Student: The target is a bacterial SRPBCC family protein: MNISLHFESRLQASPEQLWRWITSVDGILREIRPLLSMSVPPGIRSLEDLEVVPRRPLFRSHMRLFGLLPLGTSQLTLLELTPGHGFIEQSPMTGMRLWRHERRILPTPGEAGECLLVDQLTVRPLFAAGLVRWFLTRIFRHRHRVLCRQFRTDRR

The starting design is a 66-residue minibinder: SVEDYEVVDEDGDVVRIRIITDGEDDEDAFLRLGQAYLRTLKNPRSRAAYKKLLRLYKRDRARAAQ

The predicted pose of the binder on its target:
């Protein structure tokens, strides 16, 4: 079963501000908590600290549901990293025949100080595809909500 | 199948969501497998985490059926 998921939201941030946040390890971990946690090797603080080598995993991350139930591993692999614009990961992951995730920062027509964040996933689960589809939808809704709140607080 | 919708939170922030699924999905088999998996978990913290996940899933299904 192939599942394609697309998430899109408007953020009150410049592309540079958003890029720094979404590539930072602390930012990524804040986006996914409390639903997920991931391990990251010491000394890595940003995706920008990594060398992009297609088809070579950069590090292995262990994932937990609600910080408790081990779900398996992801071997982070970057296909593209374009500062201020986006990245593509295609990472070997427990329970997946395919895990491809593209994150893009796009301009919004007619409004300065705003940008569009797009997440595009293409996944092929080995099993429990309905649960995986539902869970990924919940995770990425949550990630976008966290980012929307992060950048809006100074506008009230 | 194709799903295309927006989610608006209490602050008015909008997330546009589009999901395309290619293939068949058997929800009854999924629920049976999920319950069987729960019975295999012996660690209380792992059981609690999985029960929480199942509760959230069931809640969302119930709301979608209305």
């Amino acid at each position: 079963m192939n599942i394609s998921l697309h998430f899109e939201s408007r953020l009150q941030a410049s592309p540079e501000q958003l890029w720094r946040w979404i590539t930072s390890v602390d930012g990524i971990l804040r986006e996914i908590r409390p639903l997920l946690s991931m391990s990251v090797p010491p000394g890595i603080r940003s995706l920008e600290d990594l060398e992009v080598v297609p088809r070579r995993p950069l590090f292995r991350s262990h994932m937990r549901l609600f910080g408790l139930l081990p779900l398996g591993t992801s071997q982070l692999t970057l296909l593209e990293l374009t500062p201020g614009h986006g990245f593509i990961e295609q990472s070997p992951m427990t329970g997946m025949r395919l895990w491809r995730h593209e994150r893009r920062i796009l301009p919004t027509p007619g409004e300065a100080g705003e940008c569009l964040l797009v997440d595009q996933l293409t996944v092929r689960p080995l099993f429990a595809a309905g649960l995986v589809r539902w869970f990924l939808t919940r995770i990425f809704r949550h990630r976008h909500r966290v980012l929307c709140r992060q950048f809006r607080t100074d506008r009230r | 199948s194709v799903e295309d919708y927006e989610v608006v939170d209490e602050d008015g922030d909008v997330v546009r969501i589009r999901i395309i699924t290619d293939g068949e999905d058997d929800e009854d088999a999924f629920l049976r497998l999920g319950q069987a998996y729960l019975r295999t978990l012996k660690n209380p913290r792992s059981r609690a985490a999985y029960k929480k996940l199942l509760r959230l899933y069931k809640r969302d299904r119930a709301r979608a059926a209305q």

How does it sit?

Tutor: Its second strand pairs with the target's edge from Asn2 to Glu8. Its acidic hairpin turn faces target Arg145, Arg149 and Arg152, and its second helix covers a hydrophobic patch around target Leu65 and Trp134. Every structure and outcome here is computed, with nothing measured.

Student: Binder Asp11 forms salt bridges with target Arg149 and Arg152, and binder Leu53 rests against target Leu65, Trp134 and Phe135. Is binding lower or higher after Asp11Glu with Leu53Lys?

Tutor: Lower, by prediction. Glu11 keeps the bridges, but Lys53 finds no steady partner and the pose shifts. Charge in the hydrophobic patch is the likelier cause, though neither swap is isolated.

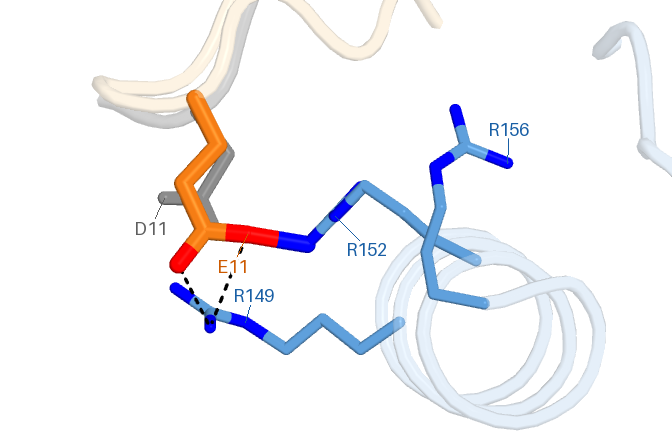
Asp11Glu, with the old side chain gray, the new one orange, and target Arg149, Arg152 and Arg156 blue. Only one of the repeated predictions is pictured each time, with dashes for its possible hydrogen bonds; the text goes by what most predictions agree on, which may be fewer bonds.

Student: Binder Tyr57 leans on target Trp134. What is the consequence of Tyr57Phe?

Tutor: Essentially unaltered predicted binding. Phe57 touches target Leu131 and Trp134, so the hydroxyl seems dispensable. The start remains the working design.

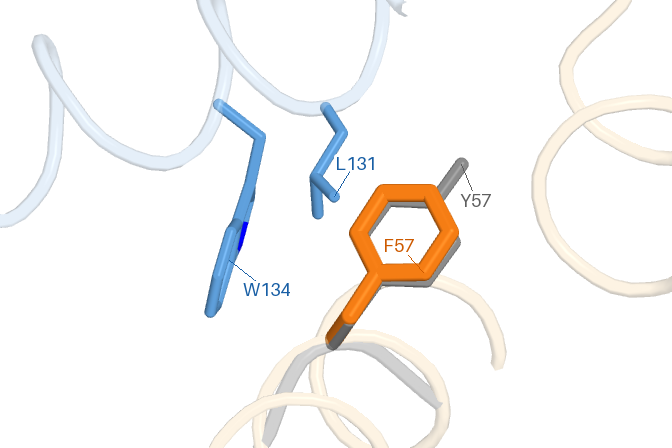
Tyr57Phe beside target Leu131 and Trp134.

Student: Binder Arg16 and Asp22 make backbone hydrogen bonds with target Glu8 and Asn2, respectively. Which way do Arg16Leu and Asp22Tyr push binding?

Tutor: Sharply downward, as modelled. No reliable pose emerges. Both new residues could in principle keep those backbone bonds, so the contacts leave the loss unexplained.

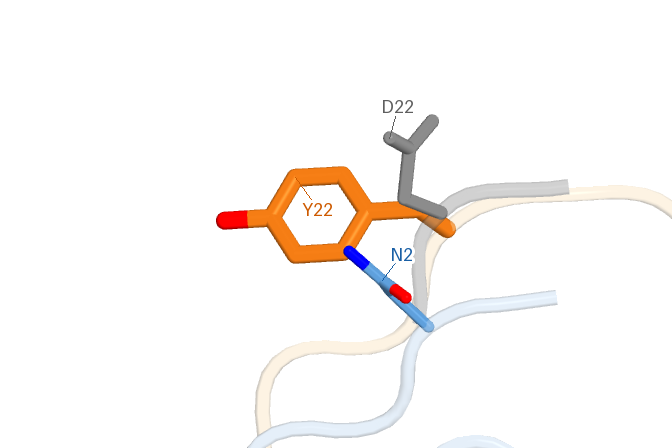
Asp22Tyr laid onto the earlier pose, near target Asn2.

Student: Binder Glu10 pairs with target Arg145 and Arg149, and binder Val15 touches target His144. Is Glu10Asp with Val15Lys an upgrade or a downgrade?

Tutor: A large predicted downgrade, with no convincing placement. The shorter acid may reach less well, or lysine may be unwelcome beside an arginine-rich helix.

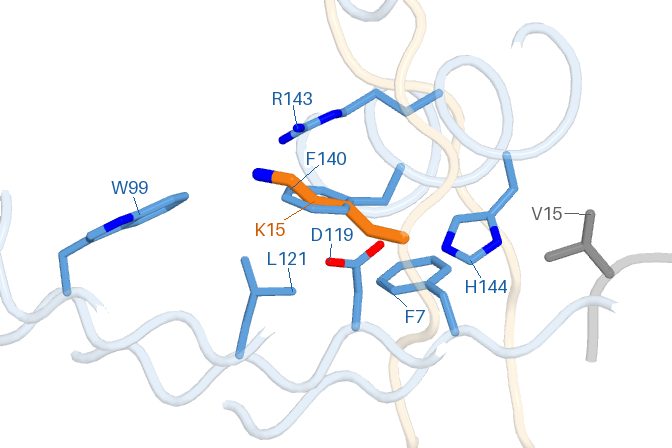
Val15Lys overlaid on the earlier pose, with target residues including Phe7, Phe140, Arg143 and His144.

Student: Binder Asp9 bridges to target Arg145, while binder Thr21 touches target Met1 and hydrogen-bonds to Arg133. How does Asp9Ala with Thr21Ile rate for affinity?

Tutor: Strongly negative in the prediction, and the pose is uncertain. Each swap removes a polar partner for a target arginine, so either could be responsible.

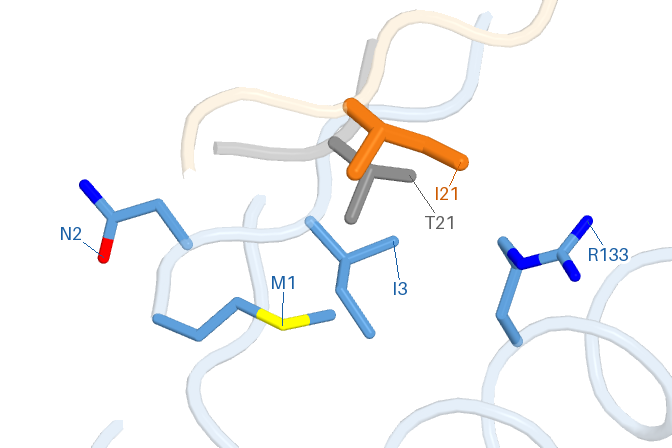
Thr21Ile with target Met1, Asn2, Ile3 and Arg133.

Student: Binder Ile19 nestles among target Leu5, Arg133 and Thr137, and binder Asp22 pairs with target Asn2. Is binding lower or higher after Ile19Lys with Asp22Pro?

Tutor: Predicted binding is far lower, and the mutant cannot be placed reliably. Lysine would put charge into a packed site, and proline lacks the amide hydrogen used in strand pairing. Both may contribute.

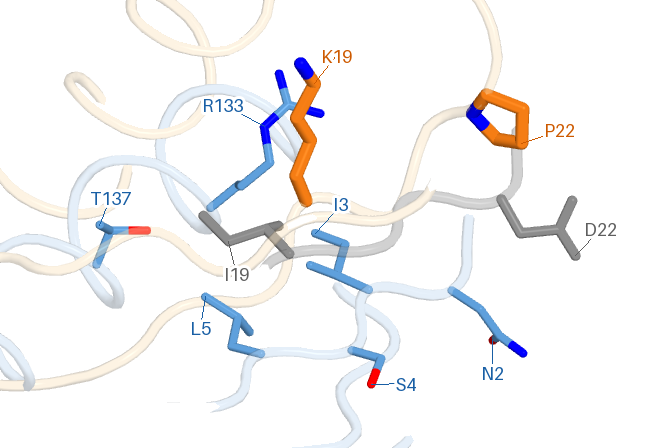
Ile19Lys and Asp22Pro on the earlier pose, with target Asn2, Leu5, Arg133 and Thr137.

Student: What does Asp22His alone do, at that same backbone link to target Asn2?

Tutor: It leaves expected binding about the same. The link survives, though binder Ala49 loses touch with target Phe66. Position 22 apparently needs no acid.

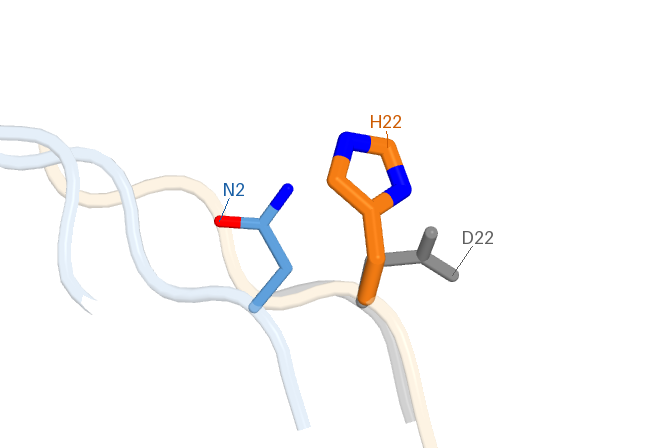
Asp22His next to target Asn2.

Student: Binder Tyr50 lies against target Leu69. In which direction does Tyr50Ala move binding?

Tutor: Nowhere much, by prediction. Ala50 only grazes that leucine, suggesting the ring contributes little here.

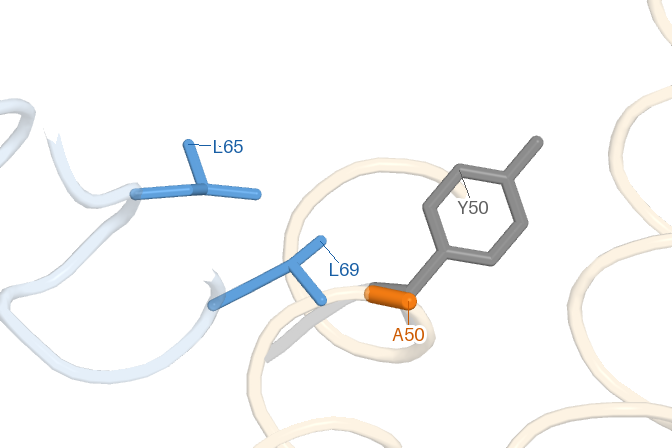
Tyr50Ala with target Leu65 and Leu69.

Student: Binder Val7 contacts target Arg141, and binder Lys52 contacts target Phe66. Where does Val7Pro with Lys52Tyr stand against the working design?

Tutor: It is a large computed downgrade. Tyr52 retains its partner, but Pro7 has no lasting contact. Binder Val15 moves from target His144 to Glu8, and binder Asp11 loses its bridge to target Arg149. Proline may distort the hairpin, although the tyrosine cannot be cleared.

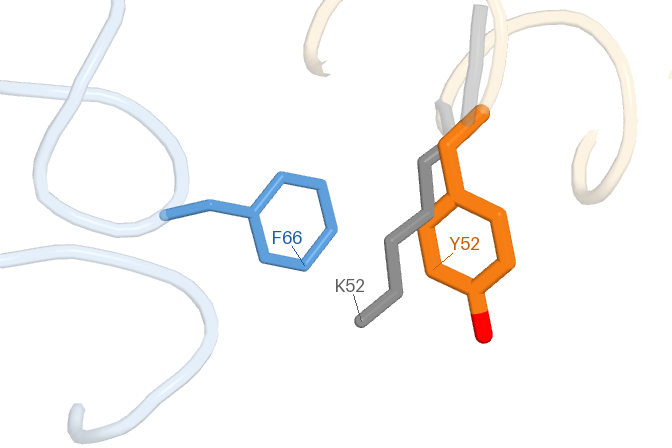
Lys52Tyr beside target Phe66.

Student: Back at binder Val15, against target His144, how would you rate Val15Ile?

Tutor: Most likely null for predicted affinity. Ile15 also reaches target Arg141, so there seems to be room for it, with no clear reward. The working design is still the start.

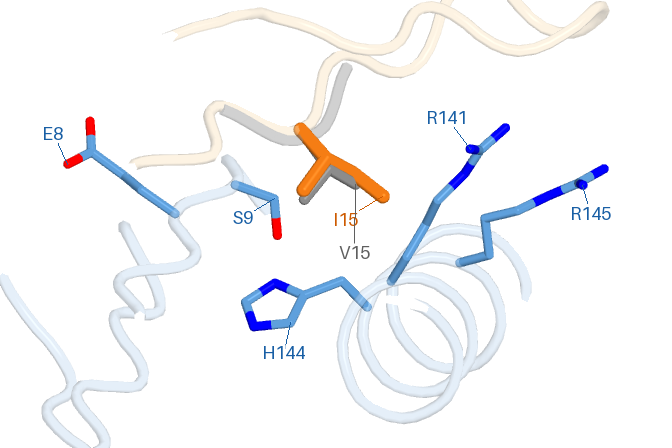
Val15Ile among target Glu8, Ser9, Arg141, His144 and Arg145.

Student: Binder loop residue Asp25 touches target Met1 and forms a salt bridge with Arg133. Is binding lower or higher after Asp25Val?

Tutor: Higher, as modelled. Val25 fits against target Met1, Gly130 and Arg133, and binder Asp22 settles against target Asn2. Nonpolar packing plausibly outweighs a salt bridge that competes with water. This mutant becomes the working design.

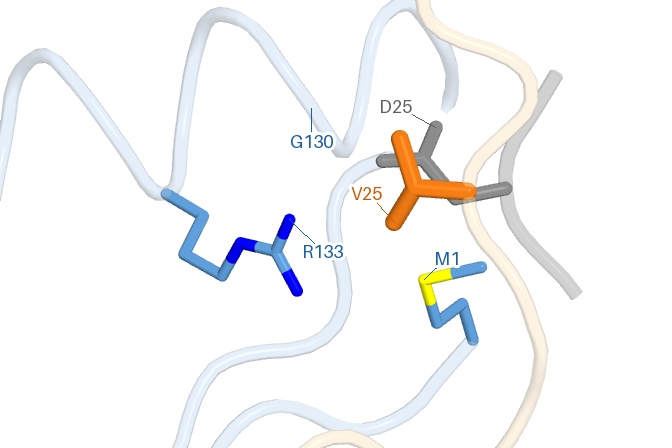
Asp25Val with target Met1, Gly130 and Arg133.

Student: Binder Asp13 touches target Cys148 and bridges to Arg152. Phe30, in the binder's first helix, now lies on target Ala128 and Gly130. What follows from Asp13Tyr with Phe30Val?

Tutor: Enhanced predicted binding, and both swaps carry forward. Tyr13 lies against target Cys148 and Arg152, hydrogen-bonding to the arginine, while Val30 meets target Gly130 and Leu131. A smaller residue may fit the start of that target helix better, but this mutant alone cannot divide the credit.

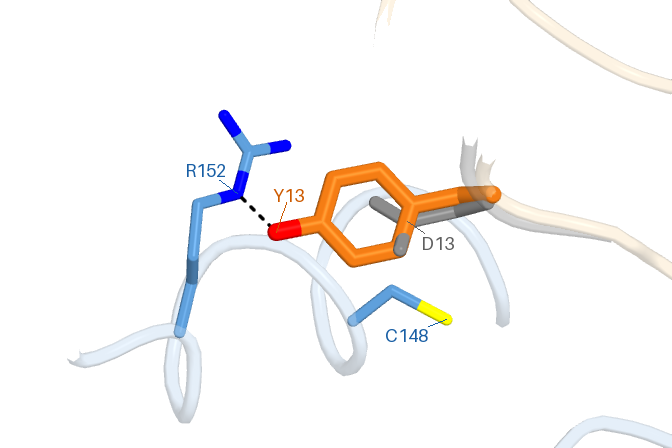
Asp13Tyr beside target Cys148 and Arg152.

Student: Binder Asp9 lies against target Arg145 in a salt bridge, and binder Tyr57 now touches target Leu131 and Trp134. Which way do Asp9Gln and Tyr57Val push binding?

Tutor: Downward, in the prediction. Gln9 still touches the arginine but trades the salt bridge for a hydrogen bond, and Val57 reaches only the tryptophan. Lost charge attraction, reduced hydrophobic cover or both could explain it.

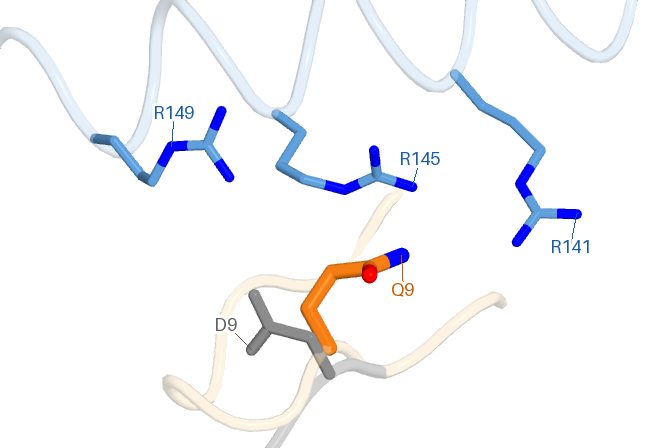
Asp9Gln with target Arg141, Arg145 and Arg149.

Student: Binder Tyr13 rests on target Cys148 and Arg152. Is reverting it, Tyr13Asp, an upgrade or a downgrade?

Tutor: Essentially a lateral move in computed binding. Asp13 regains its salt bridge, and binder Glu10 bridges to target Arg149, while binder Arg63 comes near the like-charged target Arg138. Since either residue serves at 13, Phe30Val probably supplies the earlier gain. The working design keeps Tyr13.

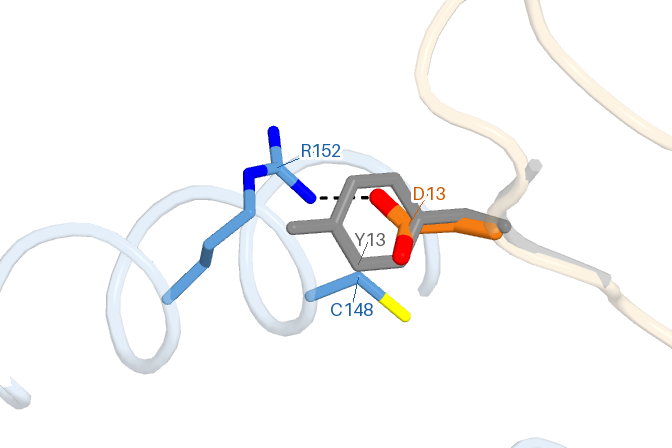
Tyr13Asp beside target Cys148 and Arg152.

Student: With binder Tyr57 on target Leu131 and Trp134, how does Tyr57Phe rate in this background?

Tutor: Null again for predicted affinity, so tyrosine stays. Phe57 holds the same partners, though binder Glu27 loses a bridge to target Arg133. The ring seems sufficient without its hydroxyl.

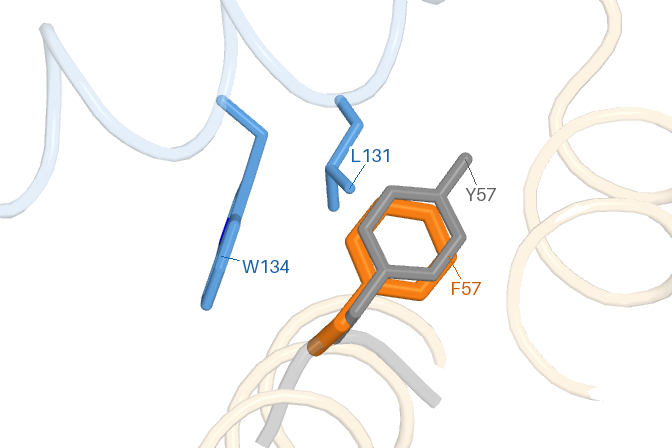
Tyr57Phe with target Leu131 and Trp134.

Student: Binder Tyr50 now touches target Leu69 and Leu131. Binder Asp60 presses against target Trp134, hydrogen-bonds to it and bridges to target Arg138. Is binding lower or higher after Tyr50Phe with Asp60Val?

Tutor: Much lower, by prediction. Phe50 keeps its partners, but Val60 hardly reaches the tryptophan or arginine, and binder Asp11 loses its bridge to target Arg152. Since position 50 tolerates alanine in the starting design, suspicion falls on losing Asp60's polar bonds, though that swap is never seen alone.

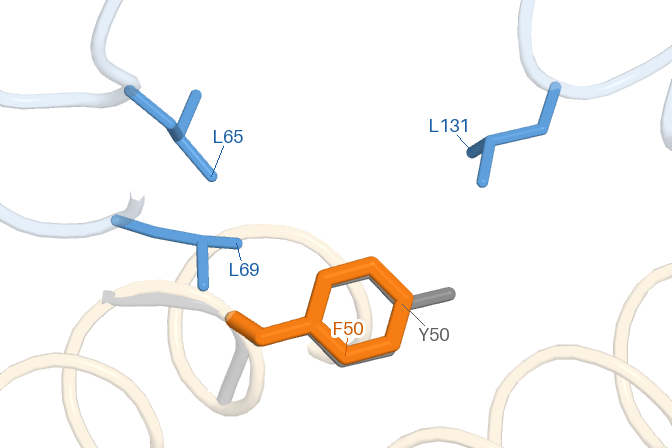
Tyr50Phe among target Leu65, Leu69 and Leu131.

Student: Take binder Tyr50 again, on those leucines, and binder Leu53, on target Leu65, Trp134 and Phe135. How would you summarise Tyr50Arg with Leu53Tyr?

Tutor: Greatly reduced binding is expected, with no trustworthy pose. Arginine brings charge to a greasy surface, and tyrosine may be too bulky for leucine's niche.

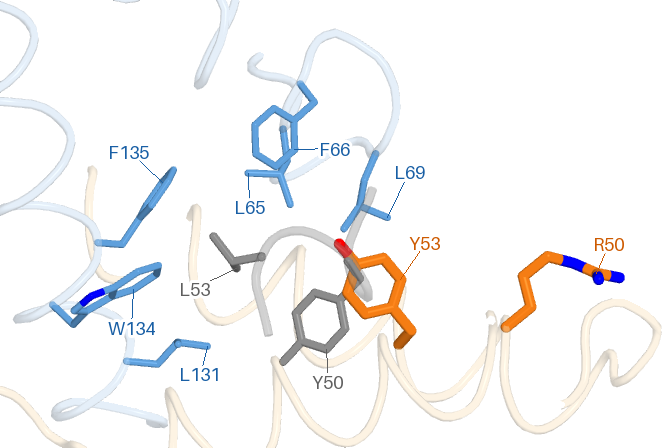
Leu53Tyr and Tyr50Arg on the earlier pose, with target Leu65, Phe66, Leu69, Leu131, Trp134 and Phe135.

Student: Binder Arg16 and Ile20 pair through their backbones with target Glu8 and Ser4. In which direction do Arg16Lys and Ile20Val move binding?

Tutor: Modelled binding stays put, and neither is kept. The backbone bonds persist, as seems reasonable for conservative swaps. Elsewhere, binder Glu10 gains a bridge to target Arg149, while binder Tyr57 leaves target Leu131.

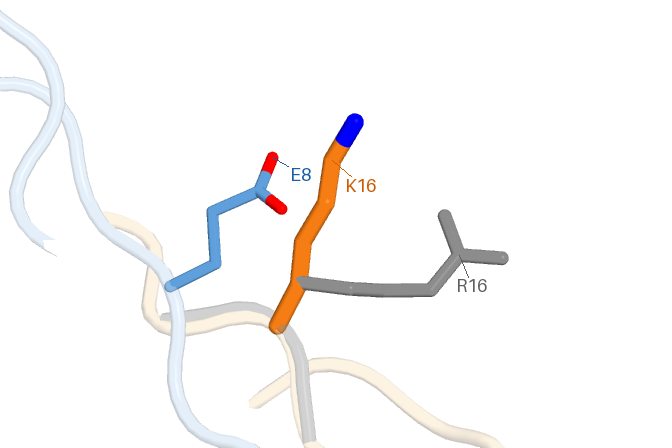
Arg16Lys next to target Glu8.

Student: Binder Gly23 just brushes target Met1, and binder Val30 sits on target Gly130 and Leu131. Is Gly23Asp with Val30Asp an upgrade or a downgrade?

Tutor: A predicted upgrade, and both join the working design. Asp23 rests against target Met1. Asp30 touches target Ala128 and hydrogen-bonds to the backbone of Gly130 and Leu131. Binder Leu33 also reaches target Phe127, and binder Glu10 bridges to target Arg149. Aspartate may cap the free amide groups at the start of the target helix, though either swap could supply the gain.

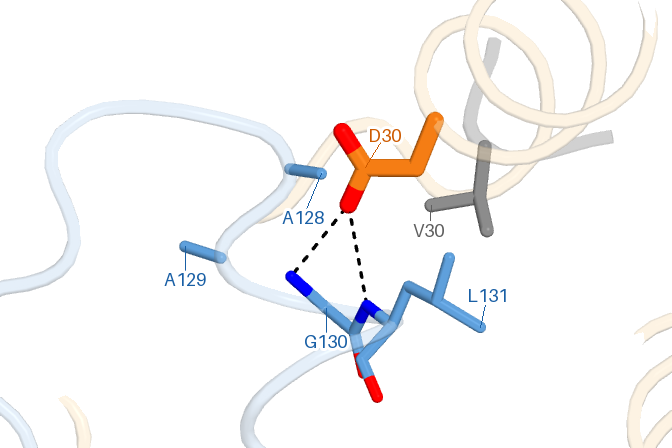
Val30Asp with target Ala128, Ala129, Gly130 and Leu131.

Student: Which design ranks best overall?

Tutor: That mutant, which differs from the start by Asp13Tyr, Gly23Asp, Asp25Val and Phe30Asp. It is predicted to bind far better, with a confidently modelled interface. Its sequence is: SVEDYEVVDEDGYVVRIRIITDDEVDEDADLRLGQAYLRTLKNPRSRAAYKKLLRLYKRDRARAAQ

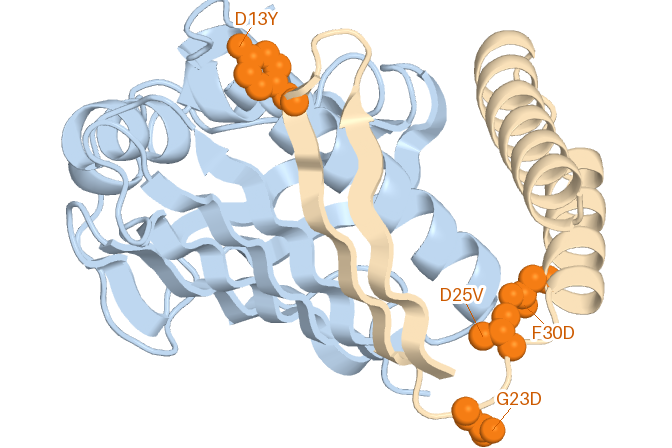
The final complex, with the target pale blue, the binder pale orange and side chains that differ from the start as orange spheres.

Student: So what does this target want from a binder?

Tutor: The predictions favor a strand paired through the backbones of binder residues 16, 18, 20 and 22, with nonpolar side chains at 15, 17 and 19 and Thr21 beside target Arg133. They favor acids at binder 9 to 11, facing the target's arginines, while 13 accepts aspartate or tyrosine. Around target Trp134, they favor binder Leu53, an aromatic ring at 57 and Asp60. Near target Met1 and Gly130, they prefer binder Val25 and the combination of Asp23 and Asp30.

They disfavor mutants that put proline at binder 7 or 22, put lysine at 15, 19 or 53, enlarge Leu53, or remove the acid at 9 or 60. Those warnings all come from paired swaps, so blame on any single residue remains an inference.